Client: What is the target, and where is its site?

Consultant: It is a nucleotidyltransferase domain-containing protein from Thermaerobacter, possibly just one domain of it. The site is a helical surface mixing aromatic and charged side chains.

Client: The target sequence is: MDEGLRRVFPAAADSEREALGMAVGRVLAEWDELDFALGFGSFFEGLPYRDLDVALHSRDGRPLDEATLAAIGRACERVVRLPVDVVDLVAAPLPLRFWASRGIALLVRNPERLADWKERTWLAYWDMAWMYRQQWRDLVRP

My starting antibody Fv is: VH: QVQLVQSGAEMKKPGASVKVSCKASGYTYTDSLDHWVRQAPGQGLEWMGWILFAFGRTNYAQKFQDWVTMTRDTSINTAYMELRLRSDDTAVYYCARFTIVSPSEIRSDWGQGTLVTVSS VL: DIQMTQSPSFLSASVGDRVTITCRASQGIGNYLAWYQQKPGKAPKLLIYAASTLARGVPSRFGGSGSGTEFTLTISSLQPEDFATYYCQQLSLSSGTFGPGTKVEIK

The two are predicted to dock like this:
């Protein structure tokens, strides 16, 4: 129950969001297994926030292991000096993938692969939203 | 809050084309799924197809597959439906925008309709 | 594309009546079914999607049920503003086909 003790930071200025997004992108670029990464959630939306949400997609379409996710998260935190939550998009539930897909690009090795992934994600999301609305609500609870 | 404003009525002859526009205002999201639906005078609703606004991907009803083209311009938040007209295509043409407002809520917004009259 | 039918094609009813409209799909469509209300000269209004989910702002007297090939719209106590034409629609990524409509008229 210590989640309620986590500091809520005031919304970041546009220039700070841009600068920290670029810094995270430079860190992520060191990881050859990543194809693209997206910044999403309150920080990148310019709202009061508790952390930076960073979504990662592997180059080979396979889930990243937990040790790799933890190492990436720590590397990002060392640079930005703020809490960073990393999410593996290959393993994430569809509602979380959709939310992340509306975020900003932090790392893009191939723009066409990112665009294709977004399109597939949005089509799947529309299909799920009409068919399994109650399940979707349960999956996106913070 | 969200309003869809369609282009004005048109009078056309068979063999011409018409391009109906549908401009959205009131918010900045481009994640909509936009449908086109028509209604001939005194008749029911007829689905023509949809366009996934952000990406331009389309799915047309079989009846319209070789006759309709749906496009969009994301920079002005406007969807378009272009139809090669035949004599039986007189109808009111509607755009209908579906957006996901929250994890559990879908919103539908409809344009005012555009009357296209085809007379020989 | 699938075919959608509705019954009845029209009905005459009084304020306070319970009204039931049936929609049938030519093949199974799960719960990919929407209901619309349309008044003369106006665009359709979404009442229900996913067979039974009320859209925002729709009165609770409207209810939807069914799955597969047979679906029902019920108005539990008809109000003066409910006299309109009602359409079902398969509303999914694969299709958006409408039924032919049911006109509800004042008796």
């Amino acid at each position: 129950m210590d989640e309620g003790l986590r500091r809520v930071f005031p919304a970041a200025a546009d220039s700070e969001r841009e600068a920290l997004g670029m810094a995270v992108g430079r860190v992520l670029a060191e990881w050859d297994e990543l194809d693209f990464a997206l910044g999403f959630g309150s920080f990148f939306e310019g709202l009061p926030y508790r952390d930076l949400d960073v979504a990662l997609h592997s180059r080979d379409g396979r889930p990243l292991d937990e040790a790799t996710l933890a190492a990436i998260g720590r590397a990002c935190e060392r640079v930005v000096r703020l809490p960073v939550d990393v999410v593996d998009l290959v393993a994430a539930p569809l509602p979380l993938r959709f939310w992340a897909s509306r975020g900003i690009a932090l790392l893009v090795r191939n723009p066409e692969r990112l665009a294709d992934w977004k399109e597939r994600t949005w089509l799947a999301y529309w299909d799920m939203a009409w068919m399994y609305r109650q399940q979707w609500r349960d999956l996106v609870r913070p | 809050q969200v309003q869809l404003v369609q282009s004005g009525a048109e009078m056309k002859k068979p063999g011409a084309s018409v391009k109906v526009s549908c401009k959205a205002s009131g918010y900045t999201y481009t994640d909509s799924l936009d449908h086109w639906v028509r209604q001939a005078p005194g008749q029911g609703l007829e689905w023509m197809g949809w366009i996934l606004f952000a990406f331009g991907r389309t799915n047309y009803a079989q009846k319209f597959q070789d006759w309709v083209t749906m496009t969009r311009d994301t920079s002005i938040n406007t969807a378009y439906m272009e139809l090669r007209l035949r004599s039986d295509d007189t109808a009111v043409y509607y755009c209908a925008r579906f957006t996901i407002v929250s994890p559990s809520e879908i919103r539908s917004d409809w344009g005012q309709g555009t009357l296209v009259t085809v007379s020989s | 594309d699938i075919q959608m039918t509705q019954s009845p094609s029209f009905l005459s009813a009084s304020v306070g009546d319970r009204v039931t409209i049936t929609c049938r799909a030519s093949q199974g469509i799960g719960n990919y079914l929407a209901w619309y209300q349309q008044k003369p000269g106006k665009a359709p209004k979404l009442l229900i999607y996913a067979a039974s989910t009320l859209a925002r702002g729709v009165p609770s007297r409207f209810g939807g049920s069914g799955s597969g090939t047979e679906f029902t719209l019920t108005i539990s106590s008809l109000q003066p503003e409910d006299f309109a034409t009602y359409y079902c629609q398969q509303l999914s990524l694969s299709s958006g086909t409408f039924g032919p409509g049911t006109k509800v008229e004042i008796k």

Consultant: H: and L: mark the antibody's heavy and light chains, each numbered sequentially, and unprefixed residues are the target's. Every structure here, and every verdict on binding, is computed rather than measured.

Client: Is H:Thr30 to Asp, in CDR-H1, a predicted upgrade or downgrade?

Consultant: An upgrade, and it becomes the working design. Thr only grazes Trp122, while Asp rests against it. H:Phe55 also reaches Ala115 and the H:Ile100 backbone hydrogen-bonds to Arg102, though H:Ser104 loses its backbone bond to Arg133. The benefit may come from several small adjustments.

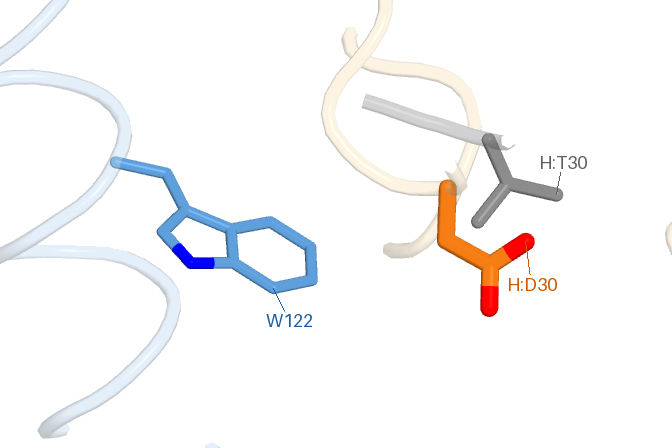
H:Thr30 to Asp beside Trp122, with the old side chain gray, the new one orange and the target's residues blue. The close-ups each come from a single predicted structure, whose polar contacts are dashed; only those that persist from model to model count as bonds in the text.

Client: Does L:Leu91 to Ile, in CDR-L3, retain less predicted affinity than the working design?

Consultant: No, it holds more, so the edit stays. Leu lies against Trp130, whereas Ile makes no consistent target contact in this candidate. The contacts don't explain the gain.

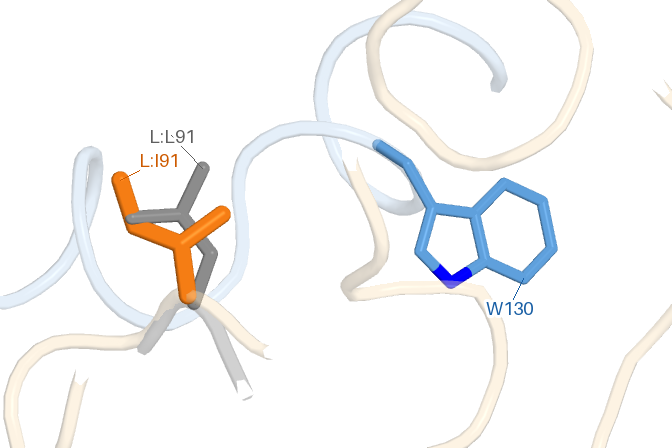
L:Leu91 to Ile, shown with Trp130.

Client: How does H:Arg57 to Asp, in CDR-H2, fare against the working design?

Consultant: It is predicted to fare worse, so Arg stays. Arg forms a salt bridge with Glu119 and touches Leu123. Asp gives up both and puts a negative charge beside Glu119, probably a poor match.

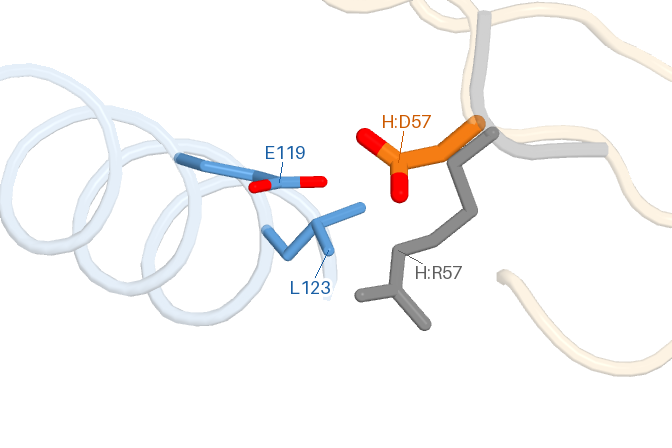
H:Arg57 to Asp, shown with Glu119 and Leu123.

Client: Is H:Ser104 to Arg, in CDR-H3, an upgrade or a downgrade?

Consultant: Neither; it is a predicted sideways move, and we keep Ser. In this comparison Ser has a backbone hydrogen bond to Arg133, while Arg instead sits near the like-charged Arg137. L:Tyr49 also leaves Arg133. These changes look unfavorable, yet seem to cost little.

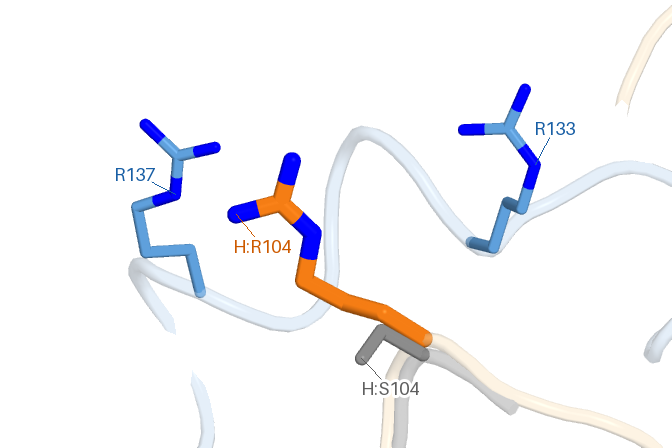
H:Ser104 to Arg, shown with Arg133 and Arg137.

Client: Does H:Tyr29 to Thr, in CDR-H1, retain less affinity?

Consultant: Yes, less is predicted, so Tyr stays. Tyr leans on Arg102, which the shorter Thr hardly reaches. The H:Ile100 bond to Arg102 goes too, as do the contacts of L:Tyr49 with Arg133 and L:Leu93 with Trp126, suggesting a wider disturbance.

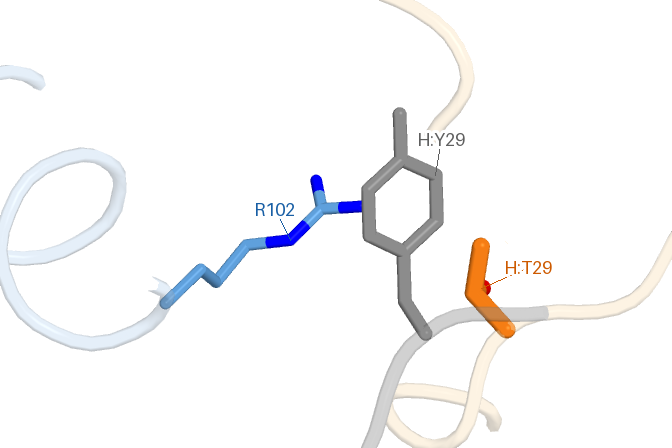
H:Tyr29 to Thr, shown with Arg102.

Client: How does L:Leu93 to Arg, in CDR-L3, fare?

Consultant: Far worse in the predictions, and it is dropped. Leu nestles against Leu123, Trp126 and Asp127. Arg adds a salt bridge to Asp127, and the H:Pro103 backbone bonds to Tyr125, but the contact between L:93 and Trp126 disappears. Nonpolar fit seems to matter more here than pairing charges.

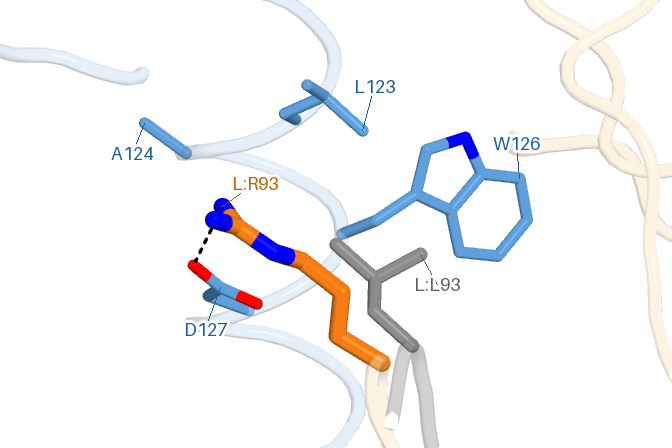
L:Leu93 to Arg, shown with Leu123, Ala124, Trp126 and Asp127.

Client: Upgrade or downgrade for H:Thr99 to Ser, in CDR-H3?

Consultant: A predicted upgrade, which joins the working design. Both residues merely brush Trp126, so the contacts offer no reason. Removing a methyl group might help the loop settle.

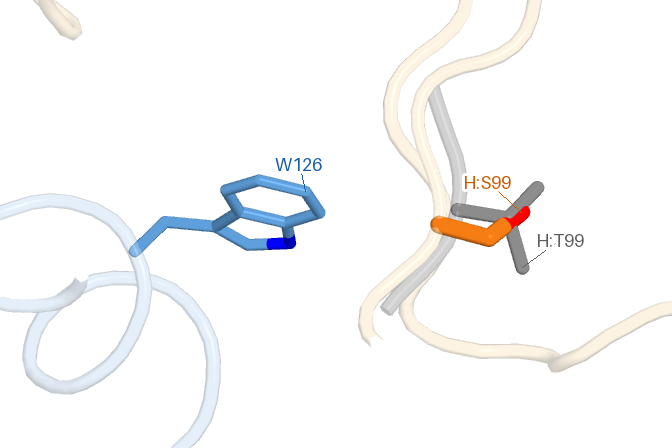
H:Thr99 to Ser, shown with Trp126.

Client: Does H:Arg57 to Leu retain less affinity?

Consultant: Yes, far less is predicted, and Arg stays. Leu keeps the Leu123 contact but cannot pair with Glu119. New contacts from H:Phe98 to Trp130 and H:Ile106 to Ala129 don't compensate. Both Asp and Leu forfeit the salt bridge, making it the likely common cause.

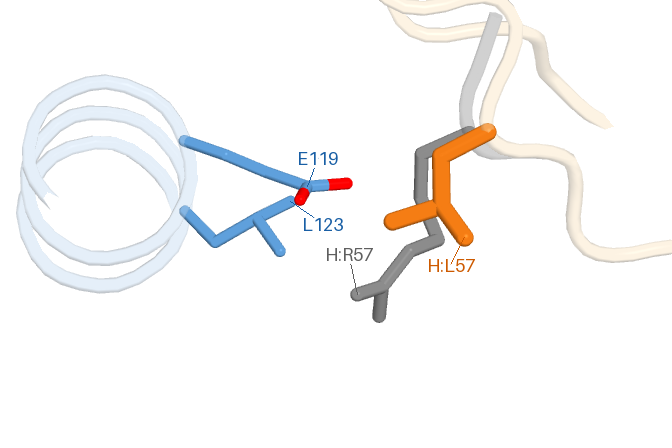
H:Arg57 to Leu, shown with Glu119 and Leu123.

Client: How does H:Ile100 to Met, in CDR-H3, compare?

Consultant: It is predicted to fare much worse, so we keep Ile. Ile fits against Phe98, Tyr125 and Trp126, with its backbone bonded to Arg102. Met picks up packing with Trp99 and Arg102 but loses Trp126 and that bond. Despite some new contacts elsewhere, H:Asp30 leaves Trp122 and H:Phe55 leaves Ala115. This aromatic cluster may prefer Ile's compact, branched shape.

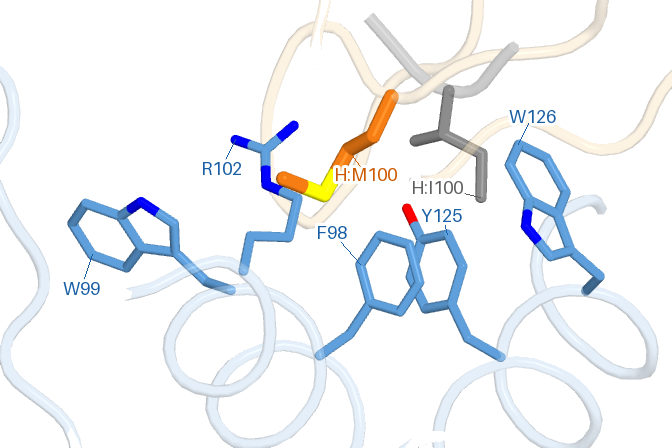
H:Ile100 to Met, shown with Phe98, Trp99, Arg102, Tyr125 and Trp126.

Client: Is H:Tyr29 to Leu an upgrade or a downgrade?

Consultant: A large predicted downgrade, so Tyr remains. Like Thr, Leu scarcely reaches Arg102, although L:Tyr32 gains a contact with Met131. Being hydrophobic is apparently not enough here.

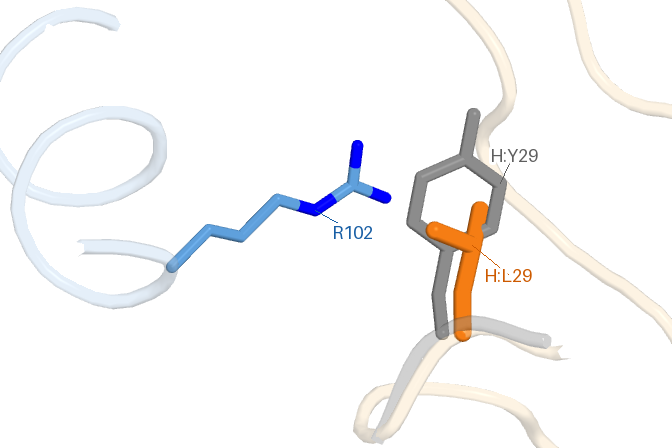
H:Tyr29 to Leu, shown with Arg102.

Client: Does a candidate combining H:Ala54 to Gly, H:Ser104 to Arg and H:Ser108 to Ala retain less affinity?

Consultant: No, it is predicted to hold more, and all three enter the working design. In CDR-H2, Gly largely gives up Ala's contact with Trp122. H:Ser104 only skims Arr133's side of the site, while Arg lies against Arg137 despite their like charges. Neither residue at H:108, in CDR-H3, makes steady contact. No single edit can take the credit, and H:Arg104 alone was neutral earlier.

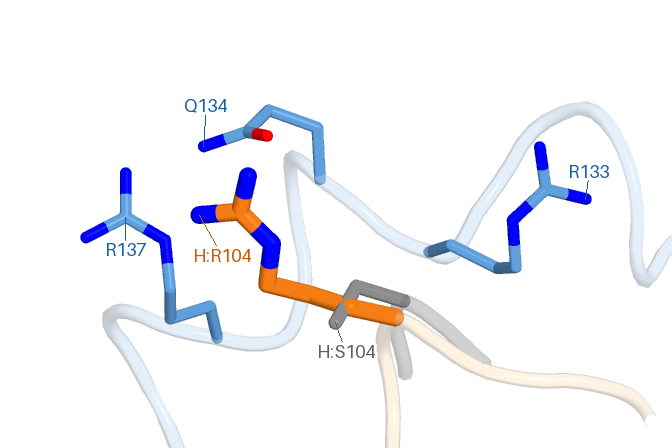
H:Ser104 to Arg, shown with Arg133, Gln134 and Arg137.

Client: How does H:Tyr29 to Ser fare?

Consultant: About equally in the predictions, and we keep Tyr. Ser barely reaches Arg102, while H:Ile106 loses Trp130 and L:Leu93 loses Trp126. Since Ser also gives up the Arg102 packing, that loss alone cannot explain the Thr and Leu results. The working design has changed since then, which may matter.

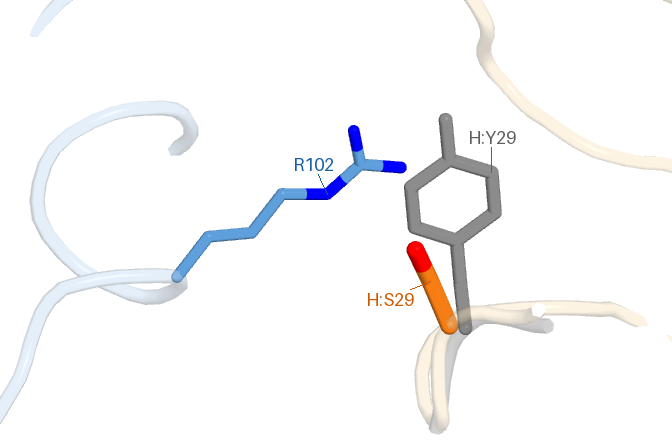
H:Tyr29 to Ser, shown with Arg102.

Client: Is L:Thr53 to Trp, in CDR-L2, an upgrade or a downgrade?

Consultant: Neither; a sideways move is predicted, and Thr stays. Thr hydrogen-bonds to Arg133. Trp bonds to that residue's backbone and spreads over Arg133, Trp136 and Arg137, while L:Ser52 gains a bond to Arg137. Extra contact in this region seems to buy little.

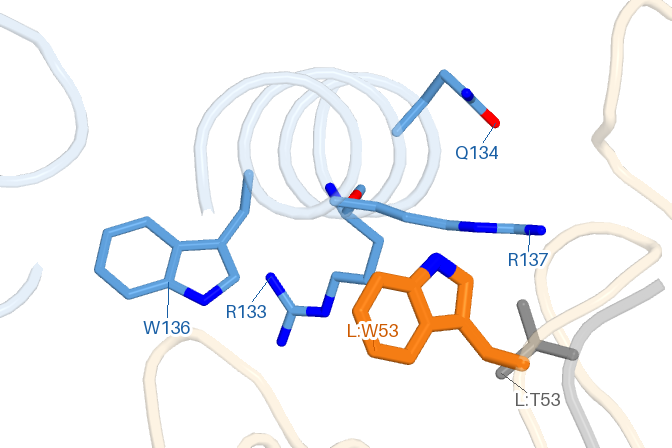
L:Thr53 to Trp, shown with Arg133, Gln134, Trp136 and Arg137.

Client: Does H:Leu33 to Trp, in CDR-H1, retain less affinity?

Consultant: Yes, far less by prediction, so Leu stays. Leu sits against Trp126, whereas the Trp candidate cannot be placed reliably on the target. Crowding by the larger ring is plausible but uncertain.

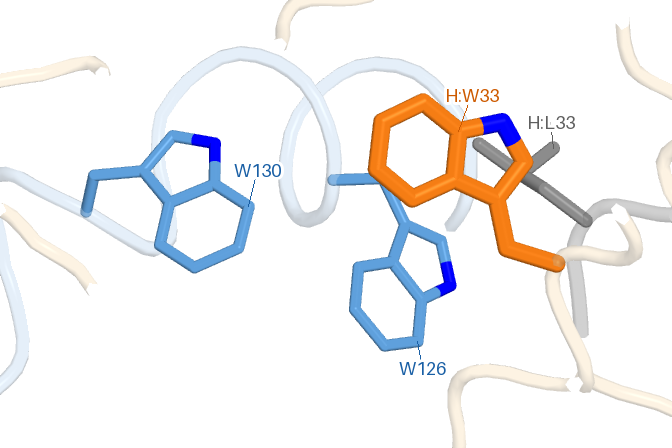
H:Leu33 to Trp, shown with Trp126 and Trp130.

Client: How do H:Asp30 to Thr, H:Ile100 to Thr and H:Pro103 to Arg fare together?

Consultant: Worse in the predictions, and none is kept. H:Thr30 loosens the Trp122 contact. H:Thr100 loses Trp99 but keeps Phe98, Tyr125, Trp126 and a hydrogen bond to Arg102. H:Arg103 touches Trp99 as Pro does and adds a backbone bond to Tyr125, while H:Tyr27 bonds to Arg102. Undoing the earlier gain at H:30 may contribute, but the effects can't be separated.

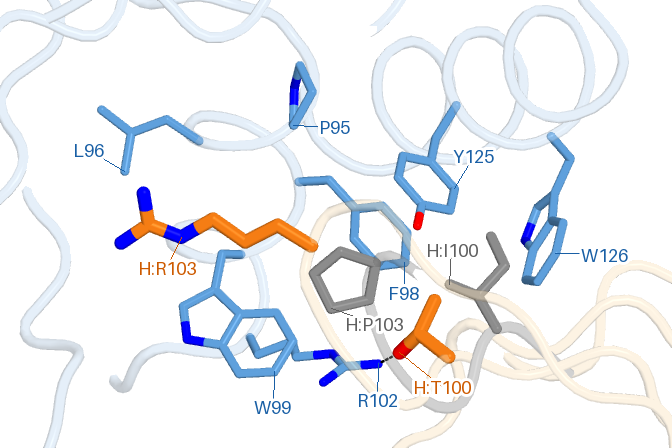
H:Ile100 to Thr and H:Pro103 to Arg, shown with Pro95, Leu96, Phe98, Trp99, Arg102, Tyr125 and Trp126.

Client: Upgrade or downgrade for H:Arg104 to Thr?

Consultant: Neither; it is predicted to be level, so Arg remains. Thr removes both the packing and the charge conflict with Arg137, and only brushes Arg133, Trp136 and Arg137. The position appears tolerant.

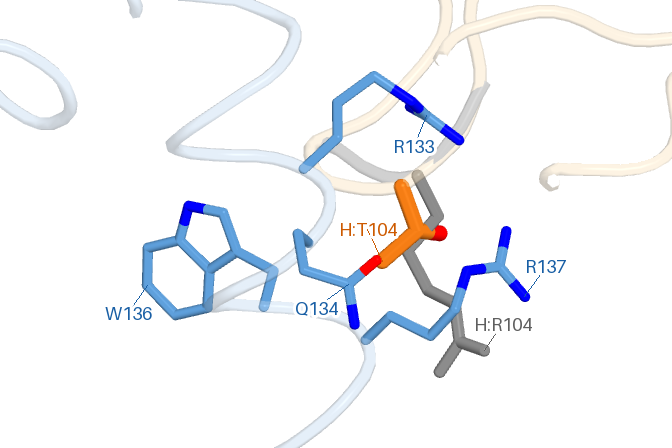
H:Arg104 to Thr, shown with Arg133, Gln134, Trp136 and Arg137.

Client: Which design is best overall?

Consultant: The working design, carrying H:Asp30, H:Gly54, H:Ser99, H:Arg104, H:Ala108 and L:Ile91. It is predicted to bind far better than the start, with a confidently modelled interface in which L:Ile91 does touch Trp130.

Its sequence is: VH: QVQLVQSGAEMKKPGASVKVSCKASGYTYDDSLDHWVRQAPGQGLEWMGWILFGFGRTNYAQKFQDWVTMTRDTSINTAYMELRLRSDDTAVYYCARFSIVSPREIRADWGQGTLVTVSS VL: DIQMTQSPSFLSASVGDRVTITCRASQGIGNYLAWYQQKPGKAPKLLIYAASTLARGVPSRFGGSGSGTEFTLTISSLQPEDFATYYCQQISLSSGTFGPGTKVEIK

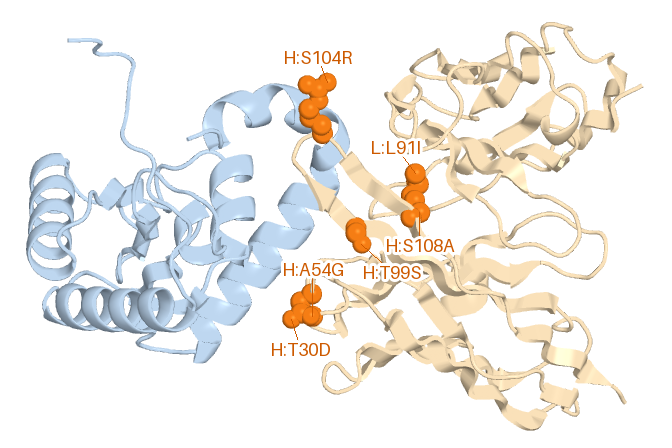
The whole final complex, with the target pale blue, the binder pale orange and side chains that differ from the start as orange spheres.

Client: What does this target want from a binder?

Consultant: The predictions favor moderately sized nonpolar side chains around Trp126, supplied by H:Leu33, H:Ile100 and L:Leu93. H:Leu52 and H:Phe55 cover Trp122, while H:Ile106 and L:Tyr32 meet Trp130, though those four are untested by edits. Complementary charges complete the interface: H:Arg57 pairs with Glu119, and the unedited H:Asp31 with Arg102.

They also favor Asp at H:30, Ser at H:99 and Ile at L:91, the latter two for unclear reasons. Tyr is the safest choice at H:29, with Ser tolerated in the later design. H:104 and L:53, near Arg133 and Arg137, accept quite different side chains without clear gain.

They disfavor removing the positive charge at H:57, Thr or Leu at H:29, Trp at H:33, Met at H:100 and Arg at L:93. Added contacts, even a salt bridge, do not appear to repay a poorer fit around Trp126.